# Mutating a minibinder against a CASTOR ACT domain protein

The target is a CASTOR ACT domain-containing protein from Carbonactinospora thermoautotrophica: MRMPPHLHIAVLEPEIAICHLPPDAEPPRPVPGTVIHSVTVTPEEISVVCEAAHAPAGARVERGWRALWIKGPIDFSLVGVLNSILDPLVKAHVPVFAISTFETDYVLVRGADLRAALTALRIAEHTIEPAPASPD

The starting design is a 74-residue minibinder: GLTLLKAERYRGAEVYIYRDDDGNYHVNVILYDPDDPGRFLVVVTMFLRGASEEEAAEIVYELADDLIDADENN

The predicted pose of the binder on its target:
Amino acid sequence: MRMPPHLHIAVLEPEIAICHLPPDAEPPRPVPGTVIHSVTVTPEEISVVCEAAHAPAGARVERGWRALWIKGPIDFSLVGVLNSILDPLVKAHVPVFAISTFETDYVLVRGADLRAALTALRIAEHTIEPAPASPD
Amino acid sequence: GLTLLKAERYRGAEVYIYRDDDGNYHVNVILYDPDDPGRFLVVVTMFLRGASEEEAAEIVYELADDLIDADENN
């Protein structure tokens, strides 16, 4: 089956952080209006992906990420859609942190890698759209 | 929470399968940088609504294989 989707990808404006909290911490609540707040709770850790300005106090924080938001229906298999984004990035040696949700995918890349990431995605025939204008 | 069902080193990657309290499966693949094994090249977390345990296993290994193969072909 040939499924080379032409996805529409937006670069979200805020810097993103990947945060680690101990498993007994209280999971942080999202800040209203945030572009992303993803909390994964396992017996070993609480992992939070959020805007860097919202990083929880006391977390071990990796700043400097940018989020790529994948707009589109979820008609494709979850693996097929995600692979069409990840495969070009992996081949370009761009480190990625990806979160697949019910409705869509978010793919994080380092700010220093953003240009290379967008180039690889354009070569893979995806469309890069500007982020929605910030109200300021 | 998540209940861990499988944790495995597979072709140099780590694969994990979890089940949540609603009976849905989550899978995780971590592929490390072969030039710096203390650093990840890929981390993926996927929510697999409606999949069986067997389907979740098929998906996590297919994802791992695809990512490993992509890294080896660059």
């Amino acid at each position: 089956m040939r499924m080379p989707p032409h996805l529409h990808i937006a670069v979200l404006e805020p810097e993103i952080a990947i945060c680690h909290l101990p498993p007994d911490a209280e999971p942080p609540r999202p800040v209203p209006g945030t572009v992303i707040h993803s909390v994964t709770v396992t017996p070993e850790e609480i992992s939070v992906v959020c805007e860097a300005a919202h990083a929880p106090a006391g977390a071990r924080v990796e700043r400097g990420w940018r989020a790529l938001w994948i707009k589109g229906p979820i008609d494709f298999s979850l693996v097929g859609v995600l692979n069409s984004i990840l495969d070009p990035l992996v081949k370009a040696h761009v480190p990625v942190f990806a979160i697949s949700t019910f409705e869509t995918d978010y793919v994080l890349v380092r700010g220093a890698d953003l240009r290379a990431a967008l180039t690889a995605l354009r070569i893979a025939e995806h469309t890069i759209e500007p982020a929605p204008a910030s109200p300021d | 929470g998540l209940t861990l069902l499988k944790a495995e080193r597979y072709r140099g990657a780590e694969v994990y399968i979890y089940r949540d309290d609603d009976g849905n499966y989550h899978v995780n693949v971590i592929l490390y940088d072969p030039d710096d094994p203390g650093r990840f090249l890929v981390v993926v977390t996927m929510f697999l609504r409606g999949a069986s345990e067997e389907e979740a296993a098929e998906i996590v290994y297919e994802l791992a294989d695809d990512l490993i193969d992509a890294d080896e072909n660059n």

The binder's fourth strand pairs with a target strand, with L41, V43 and T45 making backbone hydrogen bonds to target V96, A98 and S100. Beside it, the binder's helix lies along the target surface from V79 to K91. All structures here are modelled, and the binding effects are predicted from them rather than measured.

Each mutant is compared with the parent sequence, meaning the best design so far. All mutations are in the binder.

## 1. A70->I

Q: Should I expect A70->I to leave binding intact, or change it?

A: Leave it about intact, the prediction says. This helix position keeps touching target V90 and trades K91 for D87. The extra bulk seems to fit without adding much, and A70 stays.

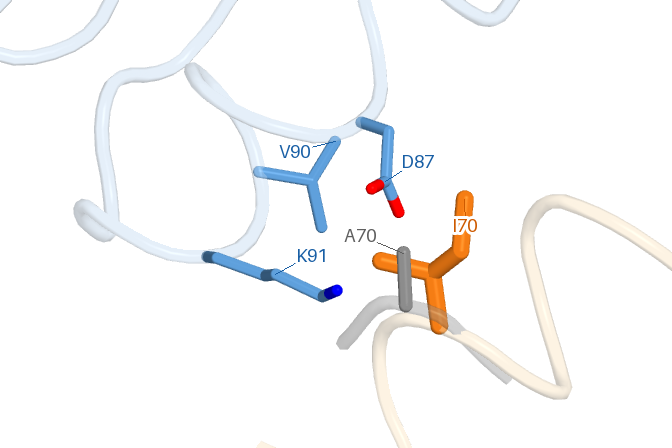
A70->I near target D87, V90 and K91, with the old side chain gray, the new one orange and target residues blue. The close-ups each come from a single predicted structure, whose polar contacts are dashed; the text follows the consensus of the predictions, so the two can differ.

## 2. V44->E + I59->V + L63->H

Q: Does V44->E + I59->V + L63->H weaken predicted binding?

A: Yes, greatly, and the mutant cannot be placed reliably. In the parent, strand residue V44 touches target A98, while helix residues I59 and L63 meet V79 and graze N83, respectively. Burying glutamate's charge may be costly, but no mutation is isolated.

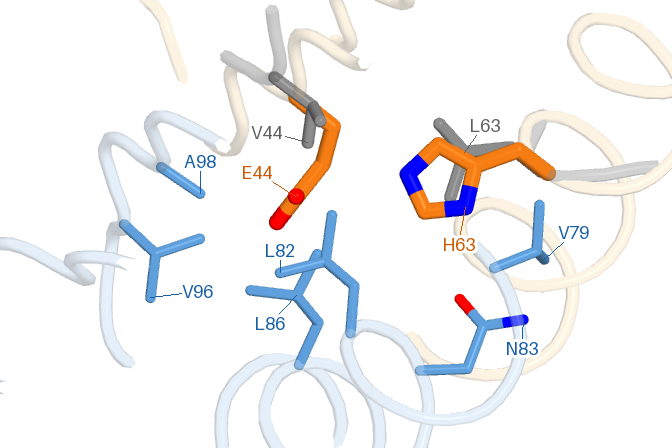
V44->E and L63->H overlaid on the parent's pose, near target L82, N83, L86 and A98.

## 3. F40->Y + D71->N + N74->E

Q: Is the predicted effect of F40->Y + D71->N + N74->E on affinity positive, negative, or null?

A: Negative. The parent's loop residues F40 and N74 rest against target W65 and K91, and helix residue D71 brushes V90 and H93. The mutant's placement is uncertain, so contacts cannot explain the loss.

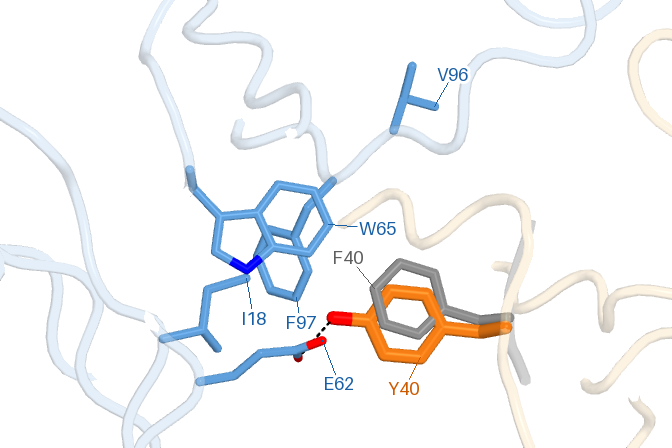
F40->Y near target E62, W65 and F97.

## 4. F40->L + L41->V + L63->R

Q: Should I expect F40->L + L41->V + L63->R to change binding?

A: Yes, it is predicted to be much worse, with no dependable pose. The mutations remove the ring beside target W65, shorten the strand side chain touching H93, and put a charge near N83. Any could contribute.

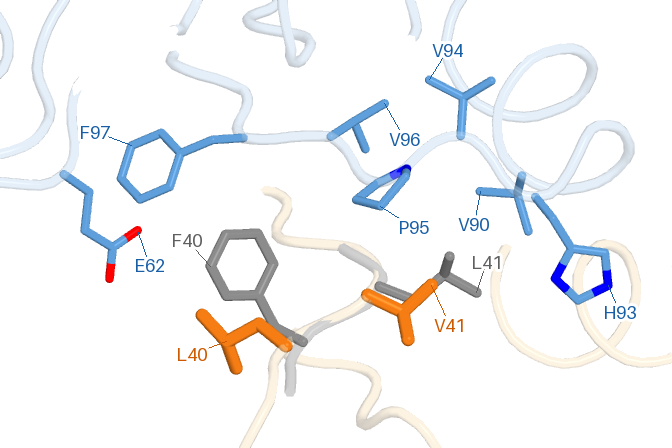
F40->L and L41->V overlaid on the parent's pose, near target H93, V96 and F97.

## 5. V42->A + V44->Y + A70->V

Q: Does V42->A + V44->Y + A70->V make a weaker binder?

A: Yes, far weaker in the prediction, and its position is unresolved. Alanine offers target V96 less surface, while tyrosine may crowd A98. Since position 70 accepted isoleucine, the strand mutations are the likelier cause.

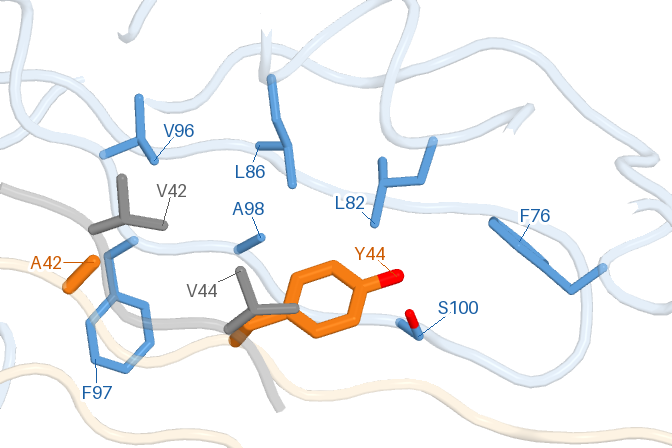
V44->Y and V42->A near target L86, V96 and A98.

## 6. V42->E + D71->T

Q: Is the computed effect of V42->E + D71->T positive, negative, or null?

A: Strongly negative, with no trustworthy pose. V42 lies against target V96, a nonpolar neighbour that probably suits a charge poorly. D71 only skims V90 and H93, though its share is unknown.

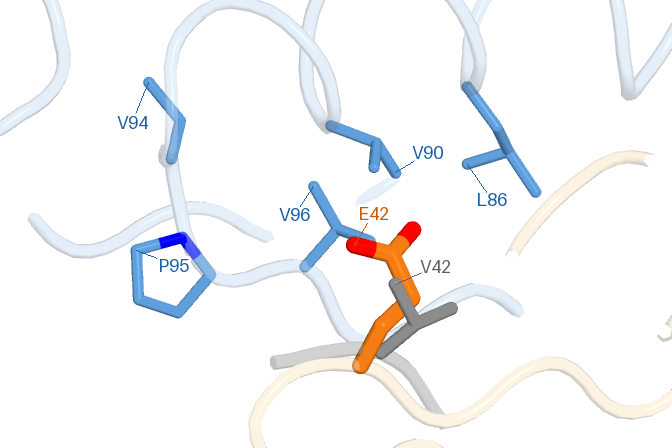
V42->E overlaid on the parent's pose, near target L86, V90 and V96.

## 7. T45->N

Q: Should I expect T45->N to leave binding intact, or change it?

A: Change it, for the better, and this prediction makes it the new parent. Both residues form the same backbone hydrogen bonds with target A98 and S100, so the contacts leave the gain unexplained.

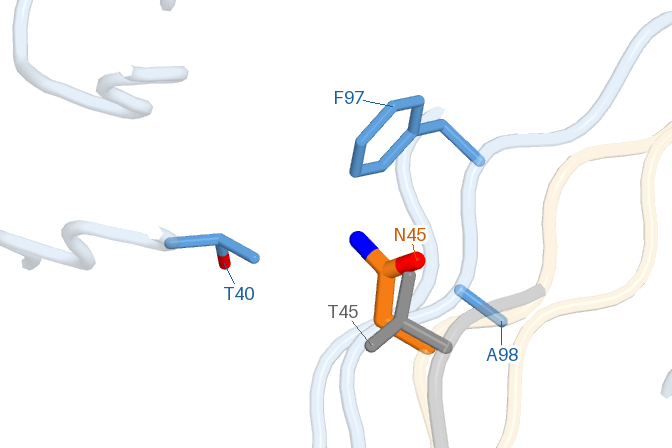
T45->N near target T40, F97 and A98.

## 8. L4->F

Q: Does L4->F weaken predicted binding?

A: No, it is about unchanged. L4, on the first strand, has no lasting target contact, whereas phenylalanine reaches target P43. Binder L2, Y16 and N45 also gain contacts, apparently of little value. L4 stays.

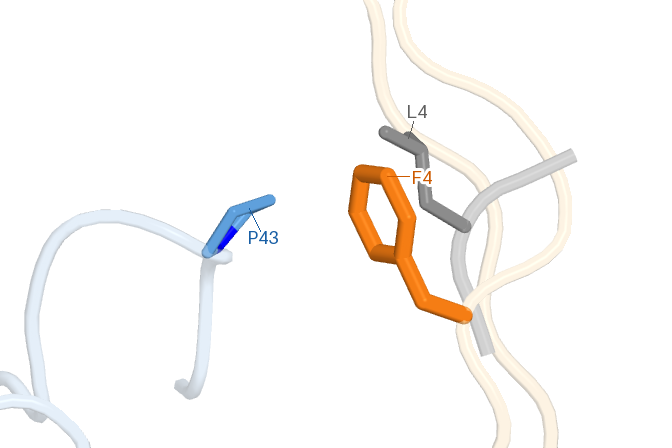
L4->F beside target P43.

## 9. L63->A

Q: Is the effect of L63->A on predicted affinity positive, negative, or null?

A: Sharply negative, and the binder no longer settles convincingly. In this parent, L63 nestles against target V79 and L82, which alanine is probably too short to cover. With the histidine and arginine mutants, this suggests a need for nonpolar bulk.

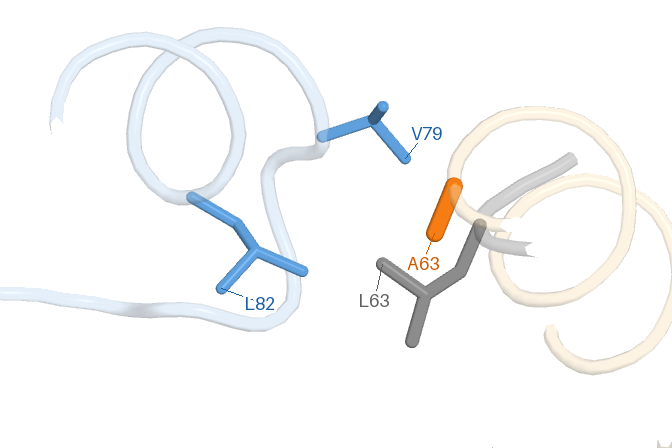
L63->A near target V79 and L82.

## 10. N74->H

Q: Should I expect N74->H to change binding?

A: No, the prediction leaves it roughly intact. The terminal asparagine touches target K91 and H93; histidine gives up K91 and hydrogen-bonds to H93. The exchange looks even, and N74 stays.

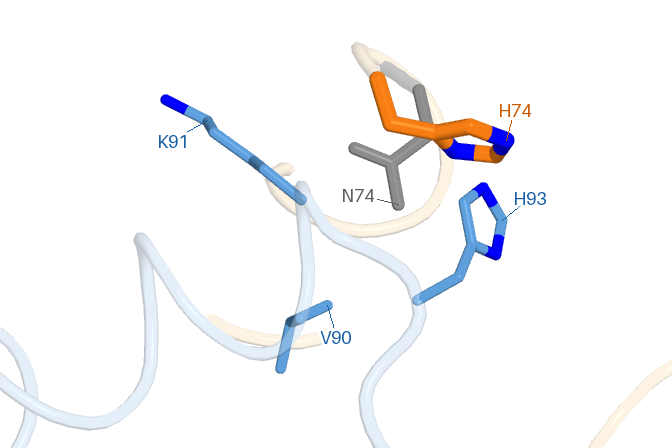
N74->H near target V90, K91 and H93.

## 11. V43->N

Q: Does V43->N make a weaker binder?

A: No, a stronger one by prediction, and it becomes the parent. Asparagine keeps the backbone bonds to target V96 and A98 and the contact with F97. Neighbouring binder V44 now reaches target L86, so the benefit may be indirect.

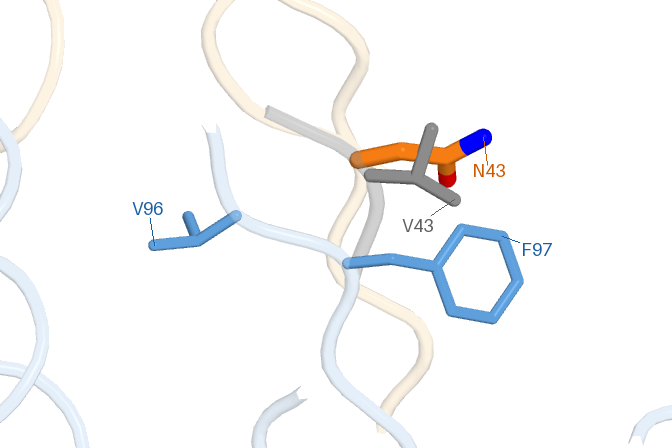
V43->N near target V96 and F97.

## 12. Y16->K + R49->P

Q: Is the predicted effect of Y16->K + R49->P positive, negative, or null?

A: Positive, and both carry forward. Strand position 16 has no persistent target contact either way. Proline touches target F102 as arginine did and may stiffen its loop, while binder L2 gains contact with target T42. Neither mutation can be credited alone.

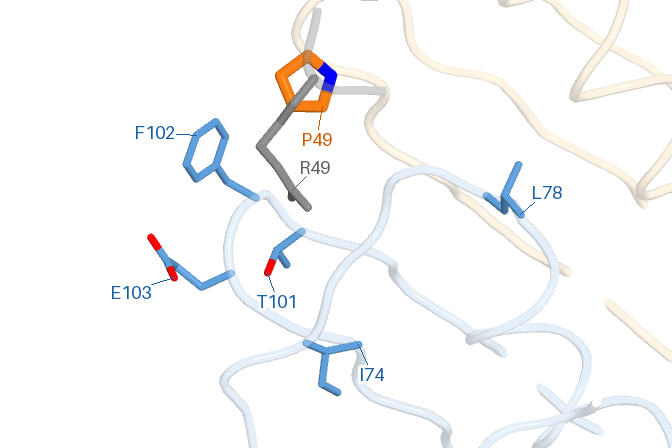
R49->P near target T101, F102 and E103.

## 13. N45->T

Q: Should I expect N45->T to leave binding intact, or change it?

A: Leave it essentially intact, as modelled. The backbone bonds to target A98 and S100 persist, though binder F47 loses its backbone pairing with S100. Asparagine's earlier advantage may depend on the surrounding sequence, but N45 stays.

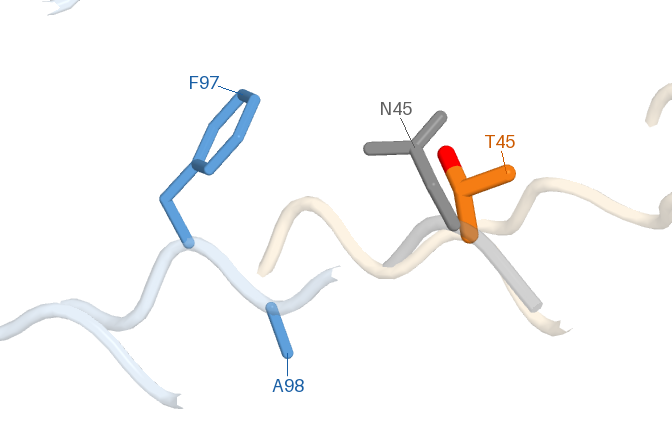
N45->T near target F97 and A98.

## 14. N45->K + D66->E + A70->S

Q: Does N45->K + D66->E + A70->S weaken predicted binding?

A: No, it hardly moves, and the parent stands. Lysine keeps the strand pairing and touches target F97. On the helix, E66 hydrogen-bonds to target N83, which D66 only grazes here, and S70 bonds to D87. Lost contacts, including binder M46 with target V79, may offset these.

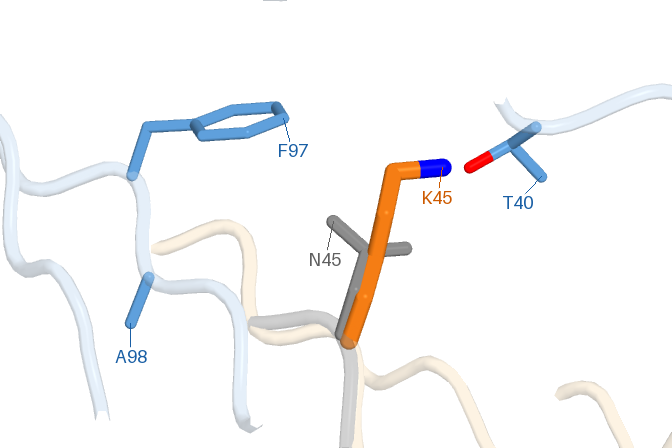
N45->K near target T40, F97 and A98.

## 15. L2->M + I59->N

Q: Is the computed effect of L2->M + I59->N positive, negative, or null?

A: About null, so neither is kept. In the N-terminal loop, methionine retains leucine's backbone bond to target V41 and contact with T42, but loses T40. N59 still touches target V79, suggesting isoleucine is dispensable there.

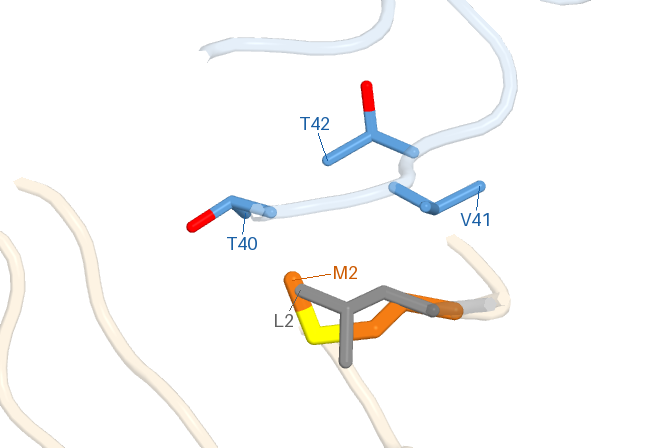
L2->M near target T40, V41 and T42.

## 16. I59->N + E62->A + D71->W

Q: Should I expect I59->N + E62->A + D71->W to change binding?

A: Yes, for the better in the prediction, and all three join the parent. Where aspartate only brushed target V90, tryptophan covers V90 and H93, and its backbone hydrogen-bonds to H93. Binder V42 also reaches V90, while helix positions 59 and 62 draw away from target V79. Tryptophan's broad ring is a plausible cause, though not isolated.

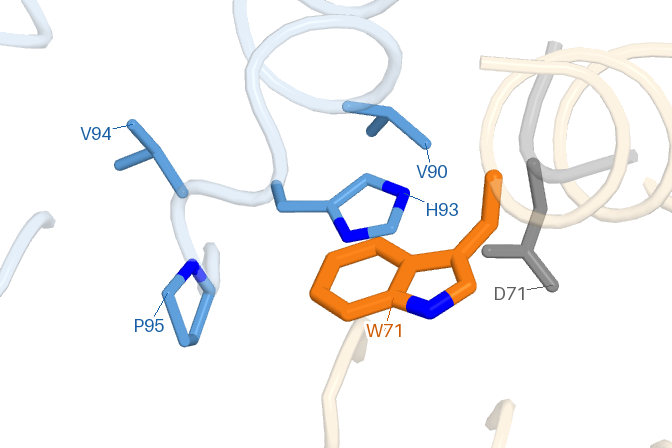
D71->W near target V90, H93, V94 and P95.

## 17. Y18->D + L41->M + F47->E

Q: Does Y18->D + L41->M + F47->E make a weaker binder?

A: Yes, it is predicted weaker. On the strands, D18 loses tyrosine's contact with target T42, and E47 only skims T101 and F102, where phenylalanine sat closely. M41 adds contacts with target H93 and P95, but replacing two rings with acids probably costs more.

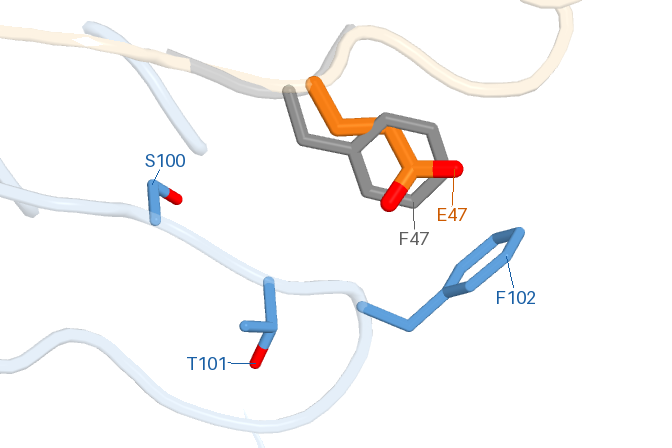
F47->E near target S100, T101 and F102.

## 18. V44->F

Q: Is the effect of V44->F on predicted affinity positive, negative, or null?

A: Heavily negative. Phenylalanine adds target L82 and S100 to valine's partners, L86 and A98. Yet binder V42 loses target V90, and W71 loses its hydrogen bond to H93. The ring may wedge the interface apart, consistent with the poor glutamate and tyrosine mutants.

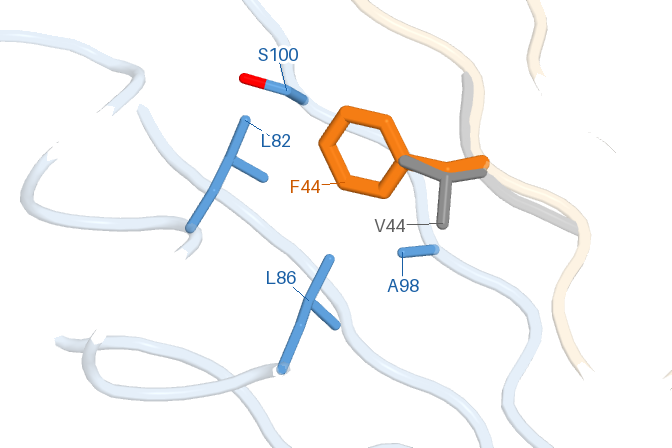
V44->F among target L82, L86, A98 and S100.

## What the target wants

The best design is mutant 16: GLTLLKAERYRGAEVKIYRDDDGNYHVNVILYDPDDPGRFLVNVNMFLPGASEEEAAENVYALADDLIDAWENN

It carries Y16->K + V43->N + T45->N + R49->P + I59->N + E62->A + D71->W. Its modelled interface is confident, and it is predicted to bind far better than the starting design.

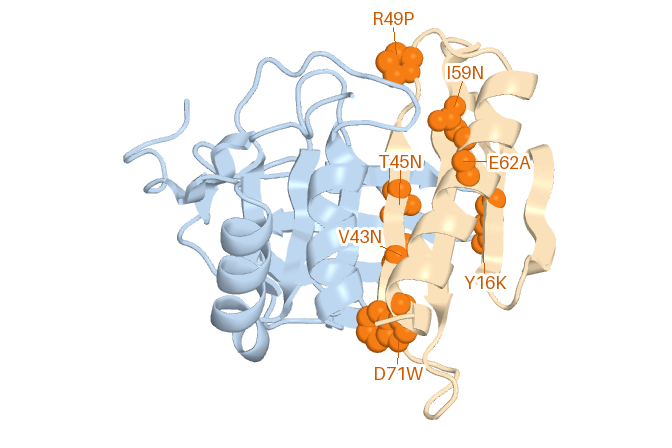
The final complex, with the target pale blue, the binder pale orange and changed side chains as orange spheres.

The predictions favor a binder strand paired with target V96, A98 and S100 through positions 41, 43 and 45. Asparagine suits 43, and 45 accepts several polar side chains. Nonpolar residues should face the target's V79, L82, L86 and V96: leucine at 63, compact valine at 44 and, less certainly, valine at 42.

Around that core, evidence from combined mutations favors aromatic rings at binder 18, 40, 47 and 71, against target T42, W65, F102 and V90/H93, respectively. Positions 4, 70 and 74 appear more forgiving. The predictions argue against enlarging V44, shrinking L63 or putting charges on the nonpolar patch, and added contacts alone do not ensure a better design.